# Designing an antibody Fv against Arabidopsis POT1C

This site on Protection of telomeres protein 1c (POT1C) from Arabidopsis thaliana poses a mixed chemical problem. Its strands and loops expose arginines and lysines beside aromatic rings and amides, so a binder must cover nonpolar surface while replacing the water around charged and polar groups.

Target sequence: MAKKRDSPKLIKIKDAIKLINQEVSLIGIVLEQREPKQCRNNDWICTLRIIDDTYPSPGLTVNVYSRTLEQLPQIKNHDDMILFTRIKMQTFDSGKRVNAACSRWVSSFALFEGEDLILHADEDTSAVFVWDGTDAPPASILAK

Starting design: VH: QLQLQESGPGLVKPSETLSLTCTVSGGSISSSSYYWGWIRQPPGKGLEWIGEIYTSGSTYYNPSLKSRVTISVDTSKNQFSLKLSSVTAADTAVYYCARETTWDEWVYDYYFDYWGQGTLVTVSS VL: SYVLTQPPSVSVAPGQTARITCGGNNIGYKSVHWYQQPPGQAPVVVVYYDEDRPSGIPERFSGSNSGNTATLTISRVEAGDEAVYYCQVWDSSSDHYVFGGGTKLTVL

A model of the two together, with the target as the first chain:
């Protein structure tokens, strides 16, 4: 009945950086958060650097966009984990750099304190949940 | 290679209109990714942003100059232009054209990644 | 209109570190871009988005921005770094770009 979501399953960062112009879903540890900035259209952006076991250096830069400052991910600890759903892999600087964009329309994120979250890719369902950072993910995601 | 080159008269009389053209080569002015701007620098002074234009024709102008400035684009010639009316000696400056780009396709935050070499315009009787 | 304040000049010996400041109210919420202008030449962007470098700019150029102060740092300064340095932000209250007054870096 509900339309099956056409979202990519969770993948590792090393594989995501090869999928330019594609939407991916992934999880990482927030290593760095840059100060939030207000753009000239009055949207807000913060820039995160995230890592996983396949890509511990230099990490993946993810730009997160929101309408208000309060809607940006509120990183509390450097160990916090973040799940991104349907973020777009892209290049900039004439193709010399790779980042990802978490748009406020098609993407989502879920922010977790490190001890509260154990996640791995769910290859059987290929499903990705959509969550914008206000609650913990479903227990079925956490158990995997 | 992207290059920008300013052209126009180097001498303009007071009260007349300063008119400059920037020719873009090695890239397209029709790209939706960029703004195209004018910046000036009076001799021995700092940089002053004049304004900018997007390919669609949308403009932003420095409020201090807005009543006197017009920026336009001619996509068929791959050029954009500056007109500054009612000039005085205070408008004597080196005029630069420049391209504005962003670090992310979703970001409305721009910096000038390519500049022309500049052209001196002197306002004198 | 938003005001950016830069020191008029900074002098350093070769091999030392130069720090050029750009002051502004809540500048930490703004993206700061830095331009190098060697004598008689057009400006060149050396840092954008507070701390990022375009291709071809050496890593000894770095930037930071928090609170009311943005800083361009040039380590291992060389004679070729002599230039005027400008910071730039967008002023969203009146929709225009603002440049700082410029800082002349002298390498002694």

All structures and binding effects here come from a predictive model, with none measured in the laboratory. Numbering is sequential along each chain, and binder residues are marked heavy-chain or light-chain. The starting design is the first running best.

1. Light-chain D50H/E51Q, in CDR-L2, is predicted to weaken binding greatly and is dropped. The two carboxylates form salt bridges with target Lys37 and Arg34, respectively, whereas histidine and glutamine only rest against those residues. Lost charge pairing is the likely cause, though the two changes cannot be separated.

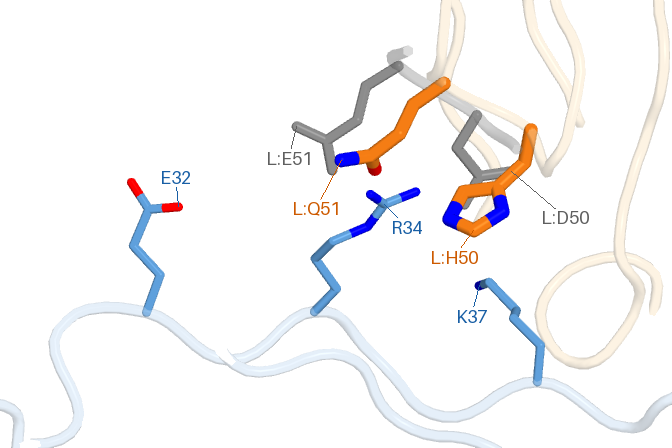
Light-chain D50H/E51Q is shown with target Glu32, Arg34 and Lys37, with old side chains gray, new ones orange and target residues blue. Only one of the repeated predictions is pictured each time, with dashes for its possible hydrogen bonds; a bond that most other predictions lack is treated as absent in the text.

2. Heavy-chain W103F, in CDR-H3, is computed to be neutral and is not kept. Tryptophan lies against target Phe92, while phenylalanine also reaches Ile45 and Asn63 and makes a backbone hydrogen bond to Asn99. Hydrogen bonds lost elsewhere, to target Gln90 and Arg97, may offset these gains.

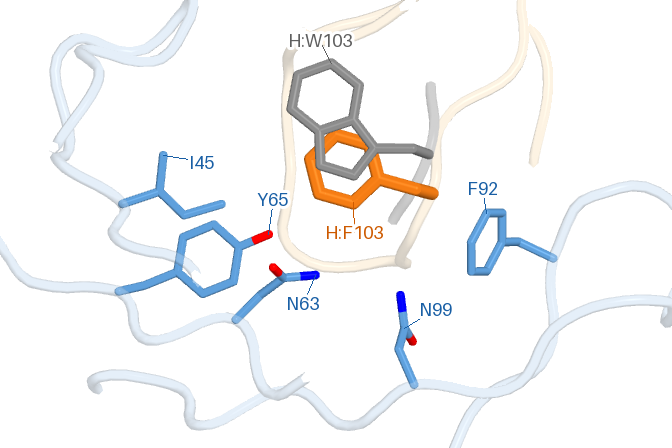
Heavy-chain W103F is shown with target Ile45, Asn63, Phe92 and Asn99.

3. Heavy-chain W103Y/V107T, both in CDR-H3, is computed to be slightly unfavorable, so the running best stands. Packing against target Phe92 and Tyr65 persists, and backbone hydrogen bonds to Asn99 and Tyr65 appear. These contacts do not explain the small decline.

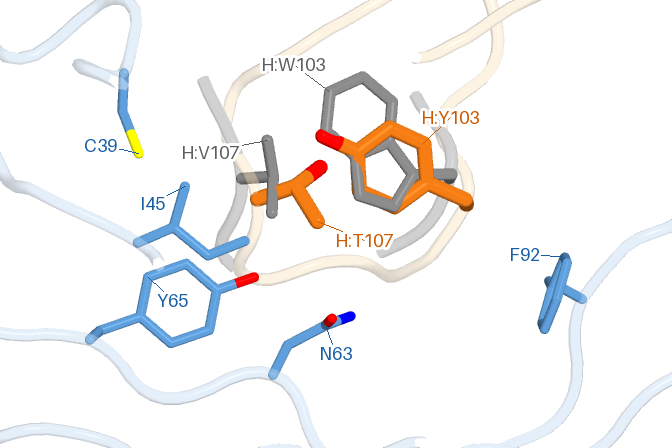
Heavy-chain W103Y/V107T appears beside target Ile45, Tyr65 and Phe92.

4. Heavy-chain W103Y alone leaves predicted binding about the same and is set aside. The ring gives up target Phe92 and only grazes Asn63 and Asn99, while neighboring heavy-chain Asp104 loses two hydrogen bonds but gains packing. This suggests that round 3's small cost involves the threonine.

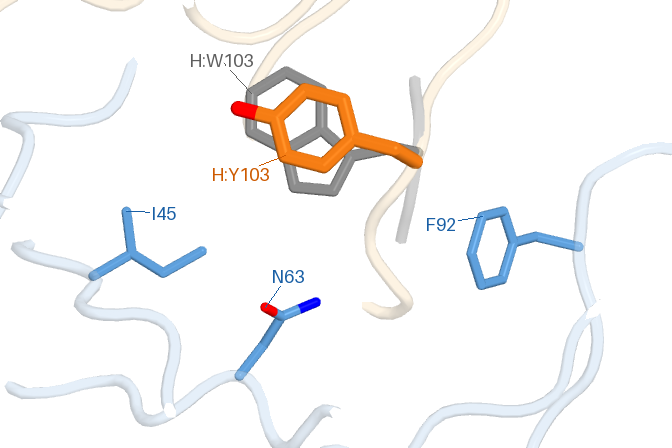
Heavy-chain W103Y is shown with target Ile45, Asn63 and Phe92.

5. Heavy-chain W103Y/V107S with light-chain H33Y is predicted to strengthen binding and becomes the running best. Heavy-chain Tyr103 trades target Phe92 for Ile45 and a backbone hydrogen bond to Asn99. Heavy-chain Ser107 replaces valine's packing against target Tyr65 with a backbone hydrogen bond. Light-chain position 33, in CDR-L1, has no persistent target contact before or after. A small, unbranched serine may let the loop settle, but its contribution is not isolated.

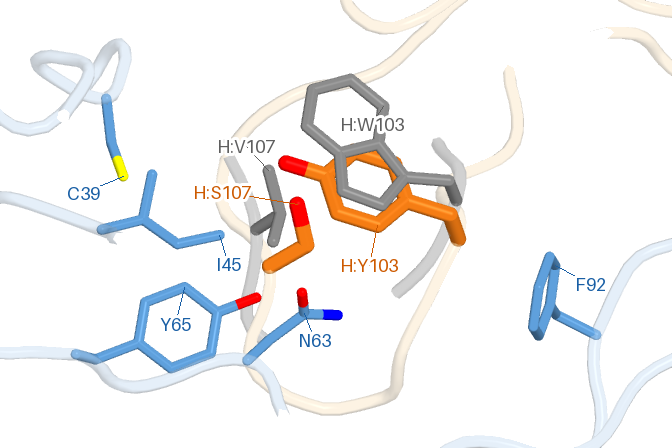
Heavy-chain W103Y/V107S appears beside target Ile45, Tyr65 and Phe92.

6. Heavy-chain Y108H, in CDR-H3, makes little computed difference and is not retained. Tyrosine touches target Cys39 and Asn41, and the smaller histidine keeps only Asn41, so the Cys39 contact seems dispensable.

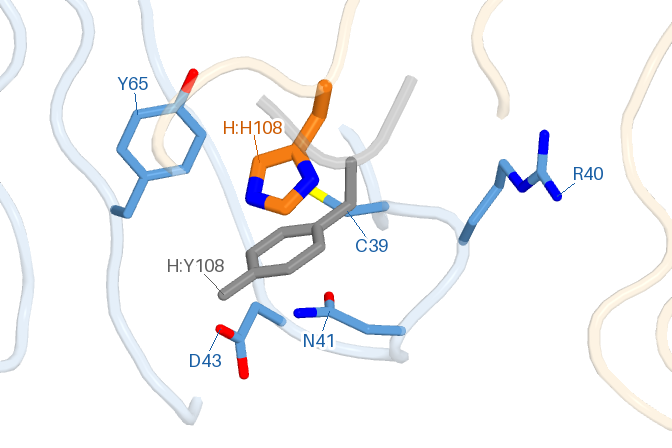
Heavy-chain Y108H is shown with target Cys39, Arg40 and Asn41.

7. Weaker binding is predicted for heavy-chain T102V/Y108H with light-chain Y33H, which is discarded. Heavy-chain His108 now keeps target Cys39 and loses Asn41, while neither of the other positions steadily touches the target in either form. Since Y108H alone is neutral, the cost probably involves the other changes or the combination, perhaps through loop shape.

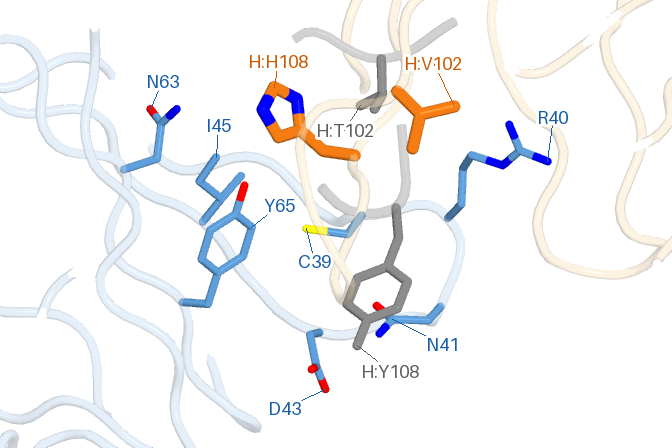
Heavy-chain T102V/Y108H appears near target Cys39, Asn41 and Tyr65.

8. Heavy-chain Y108H with light-chain Y33H/S93Y is computed to be unfavorable and is dropped. Heavy-chain His108 shifts from target Cys39 to Arg40 and keeps Asn41. Light-chain positions 33 and 93, the latter in CDR-L3, remain without stable contacts. Target Arg40 loses a salt bridge to heavy-chain Glu100 and packing against heavy-chain Tyr110, although these losses need not be the cause.

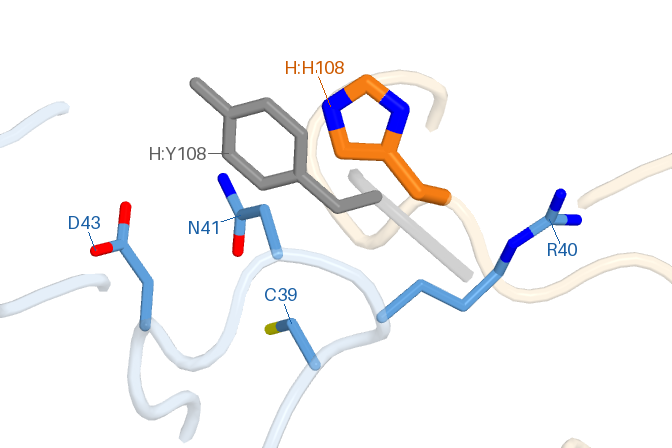
Heavy-chain Y108H is shown with target Cys39, Arg40, Asn41 and Asp43.

9. Heavy-chain Y103F/Y108G is predicted to strengthen binding slightly, and both changes are carried forward. Phenylalanine keeps the contacts with target Ile45 and Asn99 and adds Phe92, as suits a nonpolar ring. Glycine gives up target Cys39 and Asn41 and merely brushes Arg40. Either ring packing or backbone freedom could help. The Arg40 contacts lost in round 8 disappear here too, so they alone seem insufficient to explain that decline.

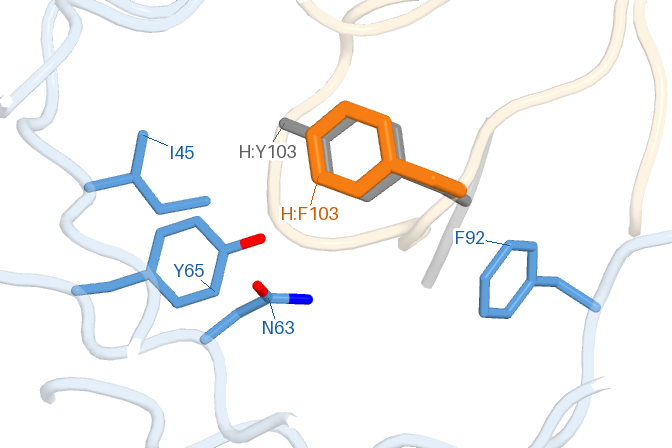
Heavy-chain Y103F appears beside target Ile45, Asn63, Tyr65 and Phe92.

10. Heavy-chain Y111W with light-chain E51Y is computed to be favorable, giving a new running best. Light-chain Tyr51 still lies against target Arg34 but replaces the salt bridge with a hydrogen bond. An aromatic ring suits arginine's flat, charged group and brings no negative charge near target Glu32. Heavy-chain position 111 has no lasting target contact with either ring, yet its CDR-H3 loop gains contacts with target Asn63 and Arg40. Either change could be responsible.

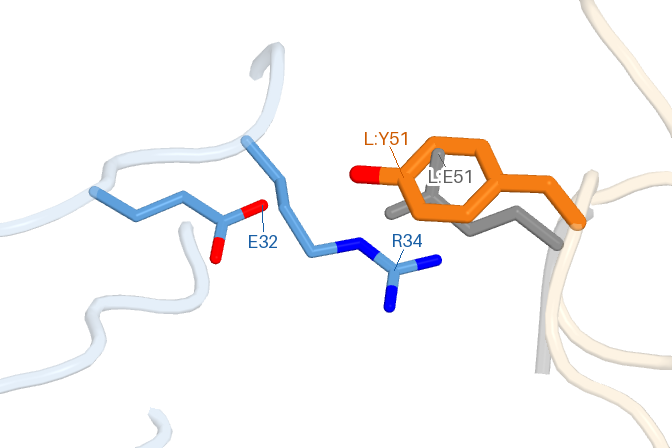
Light-chain E51Y is shown with target Glu32 and Arg34.

11. Light-chain S55Y, in CDR-L2, is predicted to weaken binding and is rejected. Serine hydrogen-bonds to target Asp93, whereas tyrosine only skims Asp93, Lys96 and Arg97. The longer side chain probably cannot place its hydroxyl for the same bond. Heavy-chain Trp106 also loses contact with target Ser103 and Trp105.

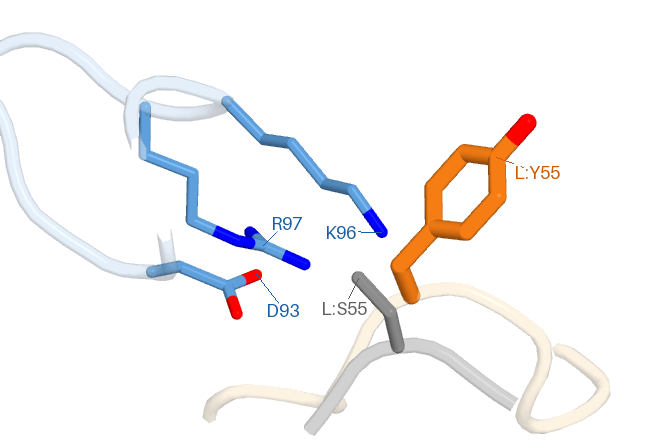
Light-chain S55Y appears beside target Asp93, Lys96 and Arg97.

12. With heavy-chain D109Y and light-chain Y33H/Y51E, computed binding holds level and the running best stays. In CDR-H3, aspartate's hydrogen bond to the target Arg40 backbone gives way to tyrosine's bond to the Gln38 backbone, plus packing across Lys37, Gln38, Cys39 and Ile45. Light-chain Glu51 regains its salt bridge to target Arg34, and light-chain His33 adds no contact. The wider footprint brings no net predicted gain in this combination.

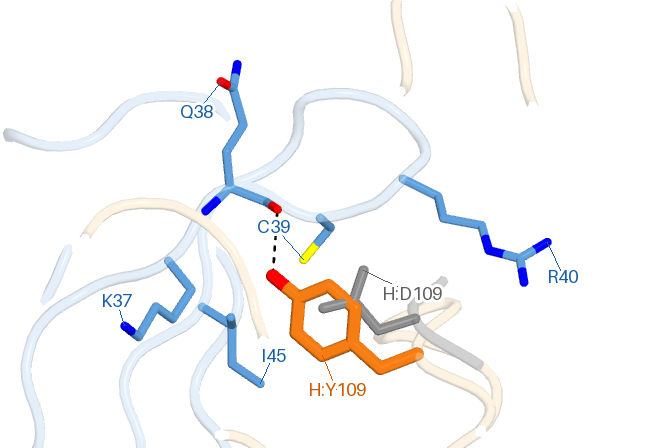
Heavy-chain D109Y is shown with target Lys37, Gln38, Cys39, Arg40 and Ile45.

13. Light-chain Y33H alone is computed to be neutral and is not adopted. Neither residue holds on to the target, although heavy-chain Asp109 loses its bond to target Arg40. Tyrosine thus seems unnecessary in this background, which tentatively points to heavy-chain Ser107 as a contributor in round 5.

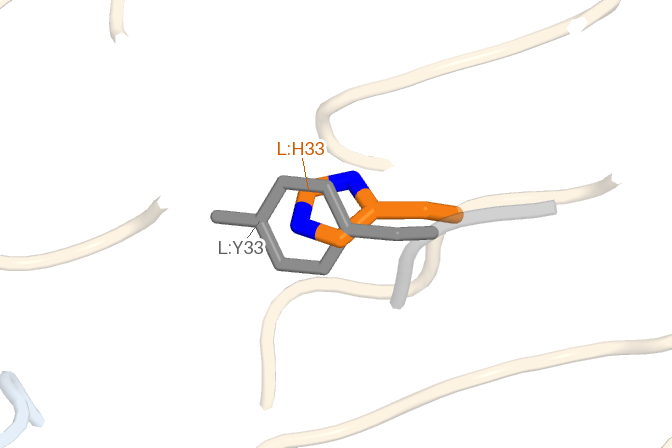
Light-chain Y33H is shown with no target residue close enough to draw.

14. Heavy-chain F103Y with light-chain Y33H/Y51E leaves predicted binding essentially unchanged and is not kept. Heavy-chain Tyr103 preserves all of phenylalanine's contacts, so the hydroxyl appears tolerated. Light-chain Glu51 swaps a hydrogen bond to target Arg34 for a salt bridge, and light-chain position 33 stays unengaged.

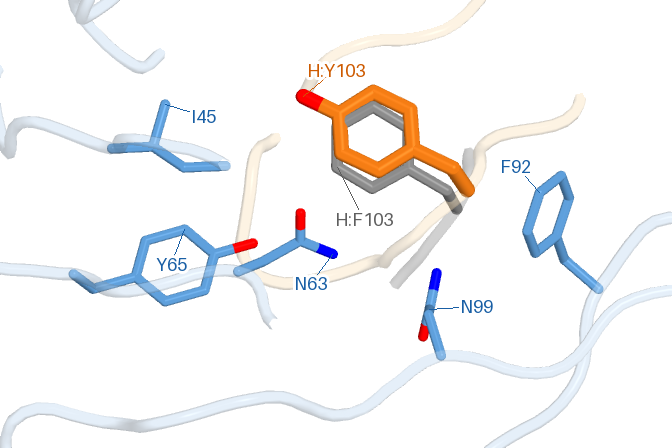
Heavy-chain F103Y appears beside target Ile45, Asn63, Phe92 and Asn99.

15. Heavy-chain W106F with light-chain Y33H/Y51E is computed to be neutral, leaving the running best in place. The smaller CDR-H3 ring keeps target Tyr65, Ala101 and Ser103 but no longer reaches Trp105. Light-chain Glu51 pairs with target Arg34 while sitting near the like-charged Glu32, and light-chain His33 again makes no stable contact. The repeated tolerance of glutamate suggests that heavy-chain Trp111 contributes in round 10, though it is never tested alone.

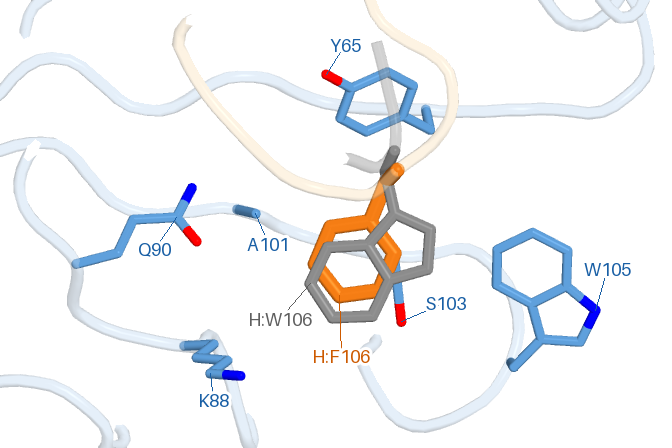
Heavy-chain W106F is shown with target Tyr65, Ala101, Ser103 and Trp105.

The overall best is the round 10 design, carrying heavy-chain W103F/V107S/Y108G/Y111W and light-chain H33Y/E51Y. It is predicted to bind far better than the start, and its interface is modelled with confidence.

Final design: VH: QLQLQESGPGLVKPSETLSLTCTVSGGSISSSSYYWGWIRQPPGKGLEWIGEIYTSGSTYYNPSLKSRVTISVDTSKNQFSLKLSSVTAADTAVYYCARETTFDEWSGDYWFDYWGQGTLVTVSS VL: SYVLTQPPSVSVAPGQTARITCGGNNIGYKSVYWYQQPPGQAPVVVVYYDYDRPSGIPERFSGSNSGNTATLTISRVEAGDEAVYYCQVWDSSSDHYVFGGGTKLTVL

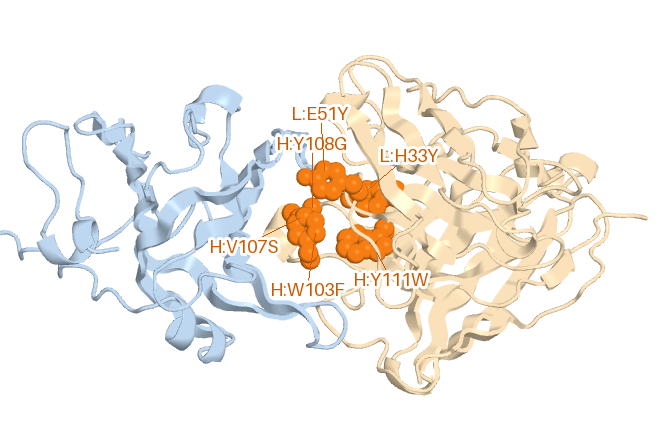
The final complex is shown with the target pale blue, the binder pale orange and side chains that differ from the start as orange spheres.

The predictions favor a binder that meets this target's basic residues with carboxylates and aromatic rings. Light-chain Asp50 pairs with target Lys37, and light-chain Asp52 and Tyr49 hold target Arg34, helped by tyrosine or glutamate at light-chain position 51. Heavy-chain Glu52 and Tyr110 join light-chain Trp90 and Tyr97 around target Arg40, although these four are never varied.

On the less charged surface, the predictions favor an aromatic ring at heavy-chain position 103 against target Ile45 and Phe92, and another at heavy-chain 106 against target Tyr65. The choice among the rings tried matters little. Between them, heavy-chain Asp104 hydrogen-bonds to target Asn63, Tyr65 and Gln90. Small residues at heavy-chain 107 and 108 and tryptophan at 111 accompany the computed gains, possibly by shaping the loop.

The predictions argue against neutralizing light-chain positions 50 and 51 together, and against replacing light-chain Ser55 with a bulky ring. Heavy-chain Val102 and Thr107 and light-chain Tyr93 also warrant caution, since each appears only in a combination computed to be unfavorable, slightly so for Thr107.